# Tuning a nanobody against an SMI1/KNR4 family protein

The target is an SMI1/KNR4 family protein from Flavobacteriaceae, or possibly one domain of it. The binding site covers a helix and nearby loops.

Target sequence: MGNLPATEKEIAETEIRLGIKLPADYKEFLKIANGYPTYNDAVEPSFEKINQIEYLKNFDPDMIKIWSQKQTEDIGKELNKSIIVAGKQEEQWFLLIPPTDKNDKWKYWKFASWIPGEIEYKNLTEYFLDTINGIE

Starting nanobody: QVQLQESGGGLVQPGGSLRLSCAASGTIVGLTLTGWYRQAPGKERELVASIMPSGLPYYAESVEGRFTISRDNVKNTLYLQMNSLKPEDTAMYYCRDFDHNSWGQGTQVTVSS

Here is the predicted structure of the unmutated complex.
Amino acid sequence: MGNLPATEKEIAETEIRLGIKLPADYKEFLKIANGYPTYNDAVEPSFEKINQIEYLKNFDPDMIKIWSQKQTEDIGKELNKSIIVAGKQEEQWFLLIPPTDKNDKWKYWKFASWIPGEIEYKNLTEYFLDTINGIE
Amino acid sequence: QVQLQESGGGLVQPGGSLRLSCAASGTIVGLTLTGWYRQAPGKERELVASIMPSGLPYYAESVEGRFTISRDNVKNTLYLQMNSLKPEDTAMYYCRDFDHNSWGQGTQVTVSS
């Protein structure tokens, strides 16, 4: 049994708190389930309730320092902009990375220390489909 | 039930060396992001060094060139080699497994002036 859906008010309050408009597909997901625990949290991070998401730089600034070294600085720049939406208590995170330019799109990253830093998805649908295929 | 246990702290003269050890159970050091923090009296806990599963280390600017982080995957143990110690290095040193957000109880390093 999943959590109750997020309300429009809860989503709007979070957007005000973060100072940014969240991507439409993520907001639609929240209206299906606000917070989503996963069975295998070592592989599939549990999604946070809308009121628990925050900028990664506020959640774990040391991780940003570690990844902002010259060898990994491109990853560190993206982490510094990112919002953690899943896995705050787990081994893997799911991050939404806002565009910095009108021509850029939101990035959707699964992130952990043992992968090459990130796995990038086009959107949430691609992520969930990949998760389903991996179960097979 | 990650358990981390630090050892190797002590009293040392400026310019001296110490090697800290962090024995781990319930986690595998070579497969996780692990590292060392320190906390001097009245200060916030600060990141000193970390090592990625790939082996890429990070060092705080204040210790770069003097400290070396390493691990022994057979013994499941993380190390911090501290050379050219300064009074400013006096602190309680903690081992951390970032993936499990687990901490040891700490080992005291005191560098006497």

Numbering runs sequentially along each chain, without an antibody scheme. All structures and outcomes here come from structure prediction, not measurement.

The target's helix offers hydrophobic Met63, Ile66 and Trp67 beside charged Asp62 and Lys65, while its loops add Gln69, Gln71, Glu91, Ser113 and Trp114. The nanobody meets them with all three binding loops (CDRs), plus framework Tyr37 and Leu47. Every mutation is in the nanobody and is made on the running best, initially the starting design.

## Mutant 1

Changing leucine 33 to serine (CDR1) and serine 50 to glycine (CDR2) is predicted to leave binding about the same, so the starting design stays. Leu33 rests against the target's Met63, Ile66 and Ser113. Ser33 keeps Met63 and hydrogen bonds to Ser113, but both mutated positions lose their packing against Ile66. The new bond may offset lost hydrophobic contact, though other contacts shift too.

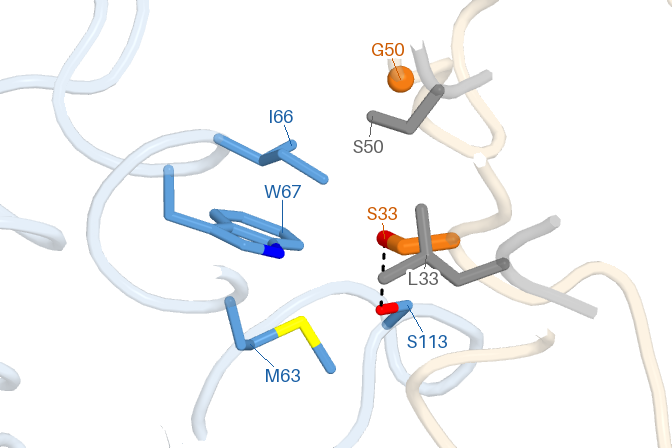
Leucine 33 to serine and serine 50 to glycine, with old side chains gray, new ones orange, and the target's Met63, Ile66, Trp67 and Ser113 blue. Here and below, any dashes link polar atoms that lie close in one sampled model; the description keeps to bonds found in a majority of the models.

## Mutant 2

With leucine 31 to valine (CDR1) and leucine 56 to tyrosine (CDR2), the mutant is expected to be a weaker binder and is dropped. Position 31 only grazes the target's Trp114 either way, while Tyr56 keeps leucine's contact with Gln71 and adds Gln69. These contacts don't explain the decline.

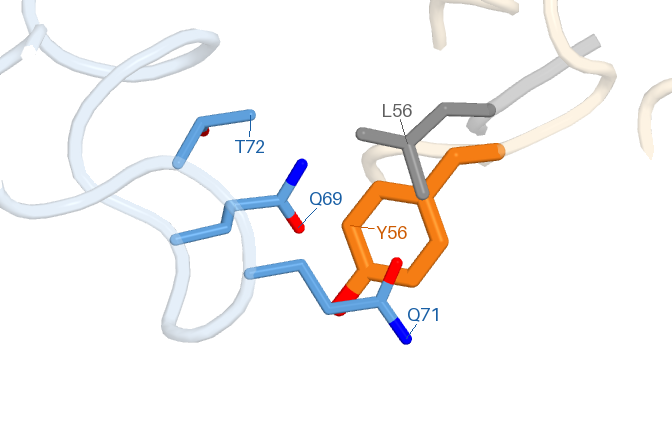
Leucine 56 to tyrosine, beside the target's Gln69, Gln71 and Thr72.

## Mutant 3

Methionine 52 to leucine (CDR2) with phenylalanine 98 to leucine (CDR3) is predicted to improve binding, and this becomes the running best. Met52 lies against the target's Trp67, whereas Leu52 reaches Ile66 as well. Leu98 gives up phenylalanine's packing on Met63 and Ile66, merely brushing the latter. Branched leucine at 52 may fit the hydrophobic helix face better, but either mutation could be responsible.

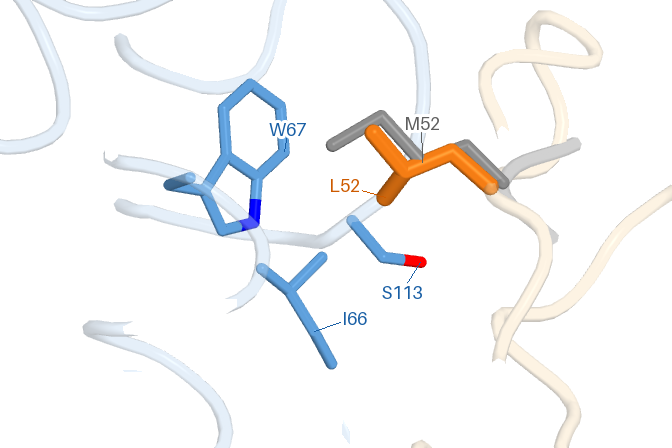
Methionine 52 to leucine, with the target's Ile66, Trp67 and Ser113.

## Mutant 4

Leucine 33 to aspartate plus leucine 56 to proline is predicted to impair binding severely, and neither is kept. The leucines contact the target's Met63 and Ile66, and Gln71, respectively, but the mutant cannot be placed reliably. A charge beside hydrophobic residues is plausibly costly, and proline may distort CDR2.

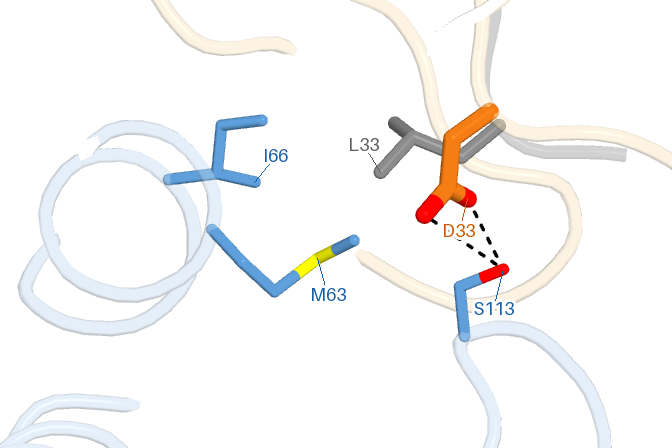
Leucine 33 to aspartate, near the target's Met63, Ile66 and Ser113.

## Mutant 5

Combining leucine 31 to tyrosine, threonine 34 to isoleucine (both CDR1) and histidine 100 to arginine (CDR3) gives what is expected to be a stronger binder. All three carry forward. His100 hydrogen bonds to the target's Glu91, whereas positively charged Arg100 forms a salt bridge with it. Position 31 still just skims Trp114, and 34 makes no lasting target contact. The charge pair is the likeliest explanation, although it is not tested alone.

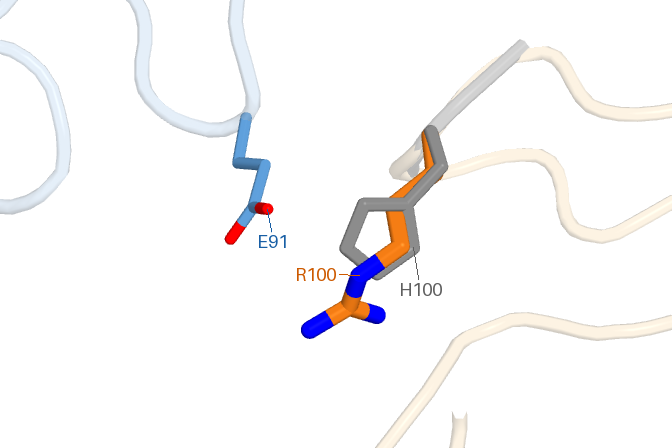
Histidine 100 to arginine, with the target's Glu91.

## Mutant 6

Tyrosine 31 to leucine, leucine 98 to phenylalanine and aspartate 99 to asparagine (CDR3) are together predicted to impair binding, so mutant 5 remains the running best. Phe98 regains packing on the target's Ile66, and position 31 stays peripheral. Asn99 keeps aspartate's contact with Trp114 but loses its hydrogen bond to Ser113. A neutral amide may be a poorer partner for that hydroxyl, though the two reversions could also matter.

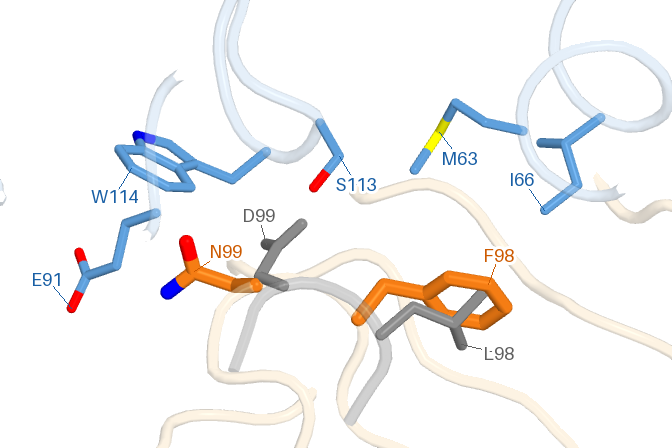
Aspartate 99 to asparagine and leucine 98 to phenylalanine, with target residues including Ile66, Ser113 and Trp114.

## Mutant 7

The mutant carrying tyrosine 58 to phenylalanine (CDR2) and leucine 98 to alanine is expected to be a weaker binder and is set aside. Phe58 covers the target's Lys65, Ile66 and Gln69 as tyrosine does, while Ala98 loses a marginal contact with Ile66. The nanobody's Tyr37 also loses its hydrogen bond and packing with the target's Asp62, suggesting an indirect cost.

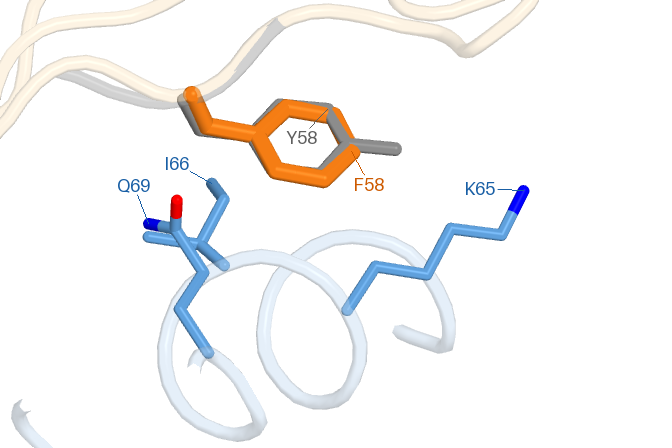
Tyrosine 58 to phenylalanine, beside the target's Lys65, Ile66 and Gln69.

## Mutant 8

Mutating tyrosine 31 to proline, serine 50 to asparagine and proline 53 to phenylalanine (CDR2) is predicted to impair binding greatly, and none is retained. Pro31 and Asn50 pack more closely on the target's Trp114 and Ile66, respectively, and Phe53 keeps proline's contacts with Ser113 and Trp114. However, the nanobody's Leu33 loses Ile66. Crowding at 50 or altered loop shapes may outweigh the added contact.

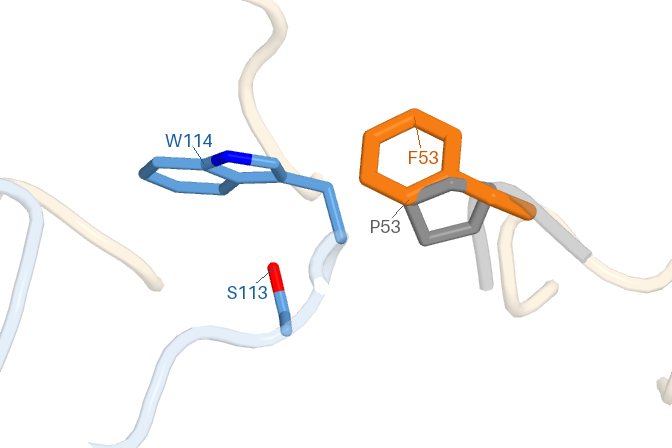
Proline 53 to phenylalanine, with the target's Ser113 and Trp114.

## Mutant 9

Serine 50 to methionine with arginine 96 to lysine (CDR3) is expected to give a much weaker binder, which is discarded. Ser50 lightly touches the target's Ile66, as Arg96 does Asp62. The mutant's placement is too uncertain to read contacts from, but methionine may need more room than position 50 offers.

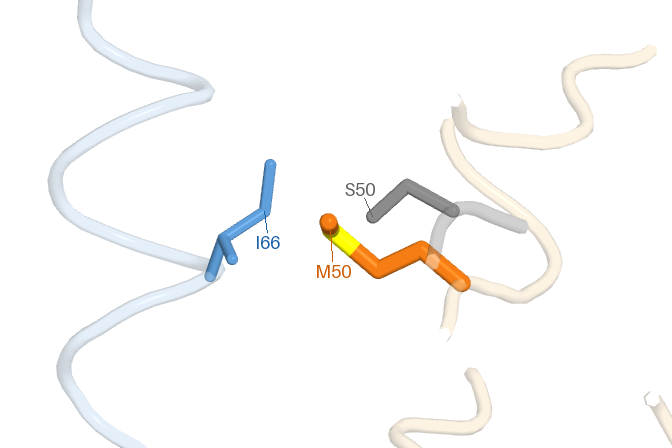
Serine 50 to methionine, near the target's Ile66.

## Mutant 10

After changing leucine 56 to histidine and aspartate 99 to valine, binding is predicted to be heavily impaired, and the running best stands. No dependable complex emerges. Valine's side chain cannot reproduce aspartate's hydrogen bond to the target's Ser113, and histidine may disturb the contact with Gln71.

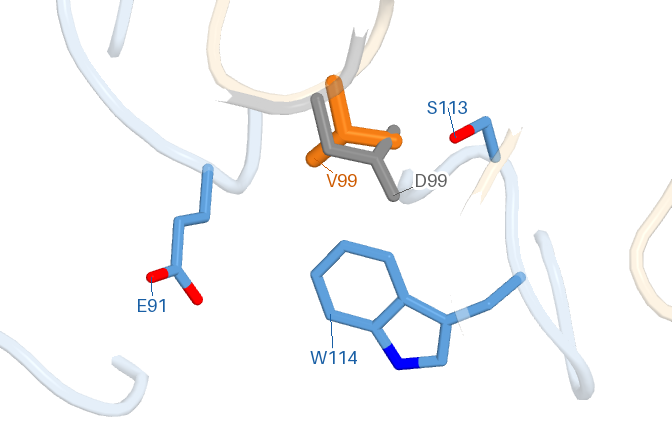
Aspartate 99 to valine, with the target's Glu91, Ser113 and Trp114.

## Mutant 11

Here CDR2 takes serine 50 to glycine, leucine 52 to valine and leucine 56 to glycine. The result is expected to be a far weaker binder and is dropped. Gly50 stays marginal, Val52 still meets the target's Ile66 and Trp67, and Gly56 trades packing on Gln71 for a backbone hydrogen bond. Despite gains elsewhere, including a salt bridge from Arg96 to the target's Asp62, the nanobody's Pro53 leaves Ser113 and Trp114, and its Pro57 loses a backbone hydrogen bond to Gln69. The glycines may loosen the loop.

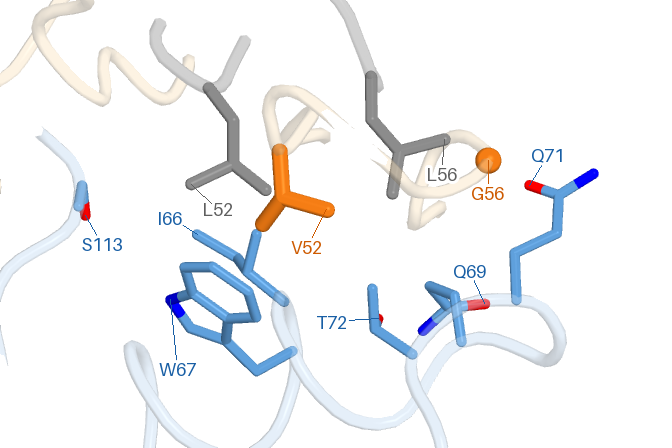
Leucine 52 to valine and leucine 56 to glycine, with target residues including Ile66, Trp67 and Gln71.

## Mutant 12

Pairing serine 50 to phenylalanine with aspartate 99 to serine is predicted to impair binding sharply, so neither carries forward. The new contacts are uncertain. A bulky ring may crowd the target's Ile66, while the shorter, neutral Ser99 may fail to hold Ser113.

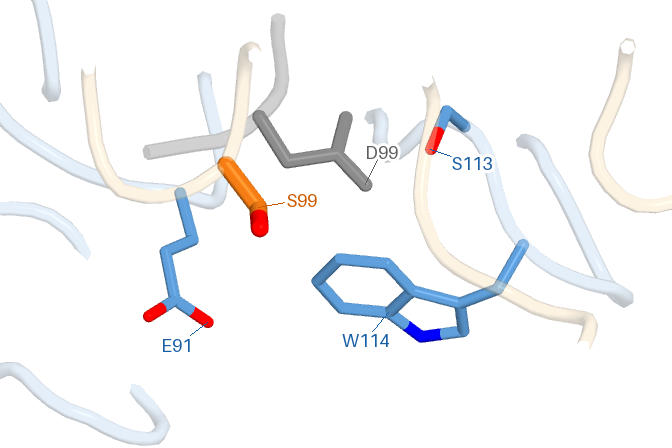
Aspartate 99 to serine, overlaid on the running best's pose near the target's Glu91, Ser113 and Trp114.

## Mutant 13

Leucine 33 to isoleucine and arginine 100 to lysine are expected to make a weaker binder, leaving mutant 5 in place. Lys100 preserves the salt bridge to the target's Glu91. Ile33 keeps Met63 and Ser113 but loses Ile66, and the nanobody's Pro53 slips off Trp114. Side-chain shape may therefore matter even when chemistry is conserved.

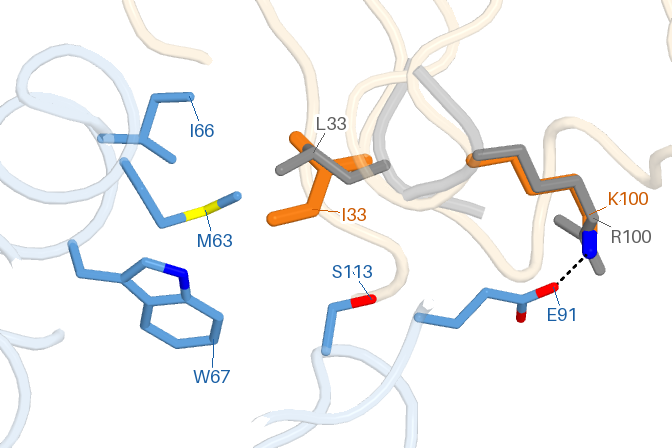
Leucine 33 to isoleucine and arginine 100 to lysine, with target residues including Met63, Ile66 and Glu91.

## Mutant 14

With tyrosine 58 to leucine and arginine 96 to tyrosine, a much weaker binder is expected, and the pair is not kept. The model finds no convincing arrangement. Leucine may not span the target's Lys65, Ile66 and Gln69 as the ring does, and Tyr96 removes a positive charge near Asp62.

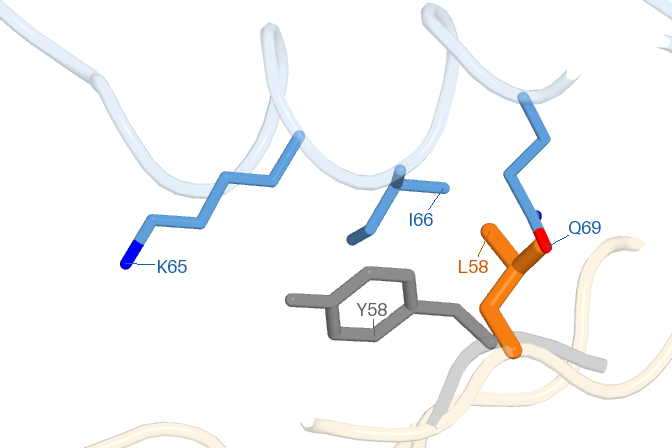
Tyrosine 58 to leucine, superimposed on the running best's pose beside the target's Lys65, Ile66 and Gln69.

## Mutant 15

Introducing leucine 33 to phenylalanine and serine 50 to tyrosine is predicted to impair binding severely, and the running best is unchanged. Both original residues sit by the target's Ile66, so two added rings could overfill that space, though there is no trustworthy complex to confirm it.

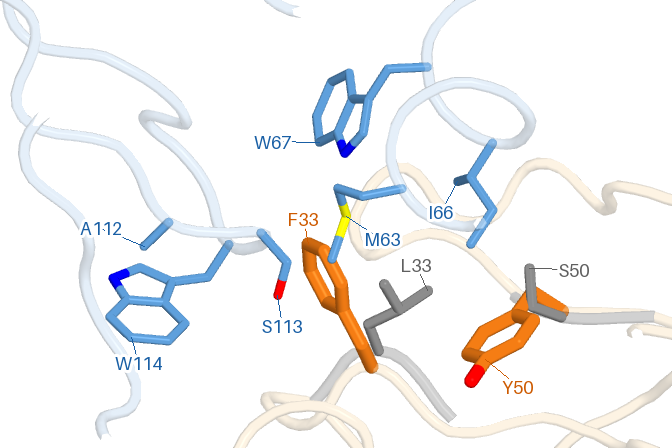
Leucine 33 to phenylalanine and serine 50 to tyrosine, overlaid on the running best's pose near the target's Met63, Ile66 and Ser113.

## Mutant 16

Tyrosine 31 to phenylalanine, with serine 54 to tyrosine and proline 57 to alanine in CDR2, is expected to yield a weaker binder and is set aside. Phe31 still grazes the target's Trp114, Tyr54 newly brushes Ser113, and Ala57 keeps the backbone hydrogen bond to Gln69. The contacts offer no clear cause.

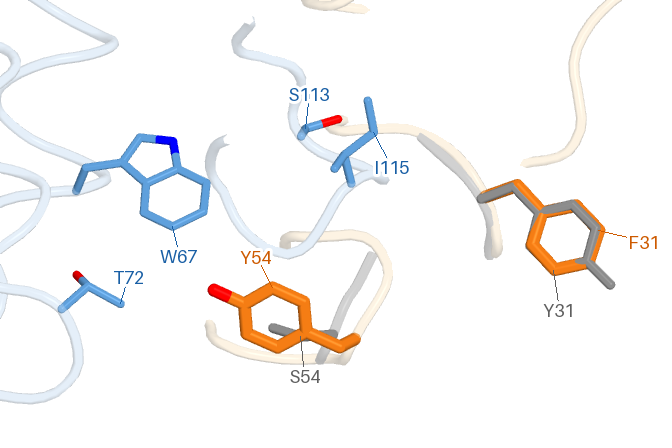
Serine 54 to tyrosine and tyrosine 31 to phenylalanine, with the target's Trp67, Thr72, Ser113 and Ile115.

## What this target wants

The overall best is mutant 5, which carries leucine 31 to tyrosine, threonine 34 to isoleucine, methionine 52 to leucine, phenylalanine 98 to leucine and histidine 100 to arginine. It is expected to be a much stronger binder than the start, with moderate confidence in its modelled interface.

Final nanobody: QVQLQESGGGLVQPGGSLRLSCAASGTIVGYTLIGWYRQAPGKERELVASILPSGLPYYAESVEGRFTISRDNVKNTLYLQMNSLKPEDTAMYYCRDLDRNSWGQGTQVTVSS

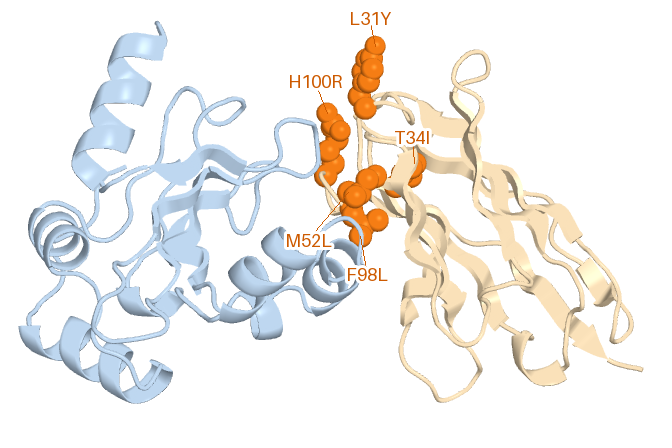
The final complex, with the target pale blue, the nanobody pale orange and side chains that differ from the start as orange spheres.

On the target's helix, the predictions favor nanobody leucines at 33, 47 and 52 around Ile66, with Tyr58 alongside and Tyr37 hydrogen bonding to Asp62. At the target's loops, they favor aspartate at 99 for Ser113 and arginine at 100 for Glu91. They also favor a CDR2 that holds Pro53 against Ser113 and Trp114, Leu56 against Gln71, and the Pro57 backbone on Gln69.

The predictions argue against enlarging Ser50, putting charge or a ring at 33, and replacing Leu56, Tyr58 or Asp99. Because every mutant combines mutations, these are patterns rather than isolated effects.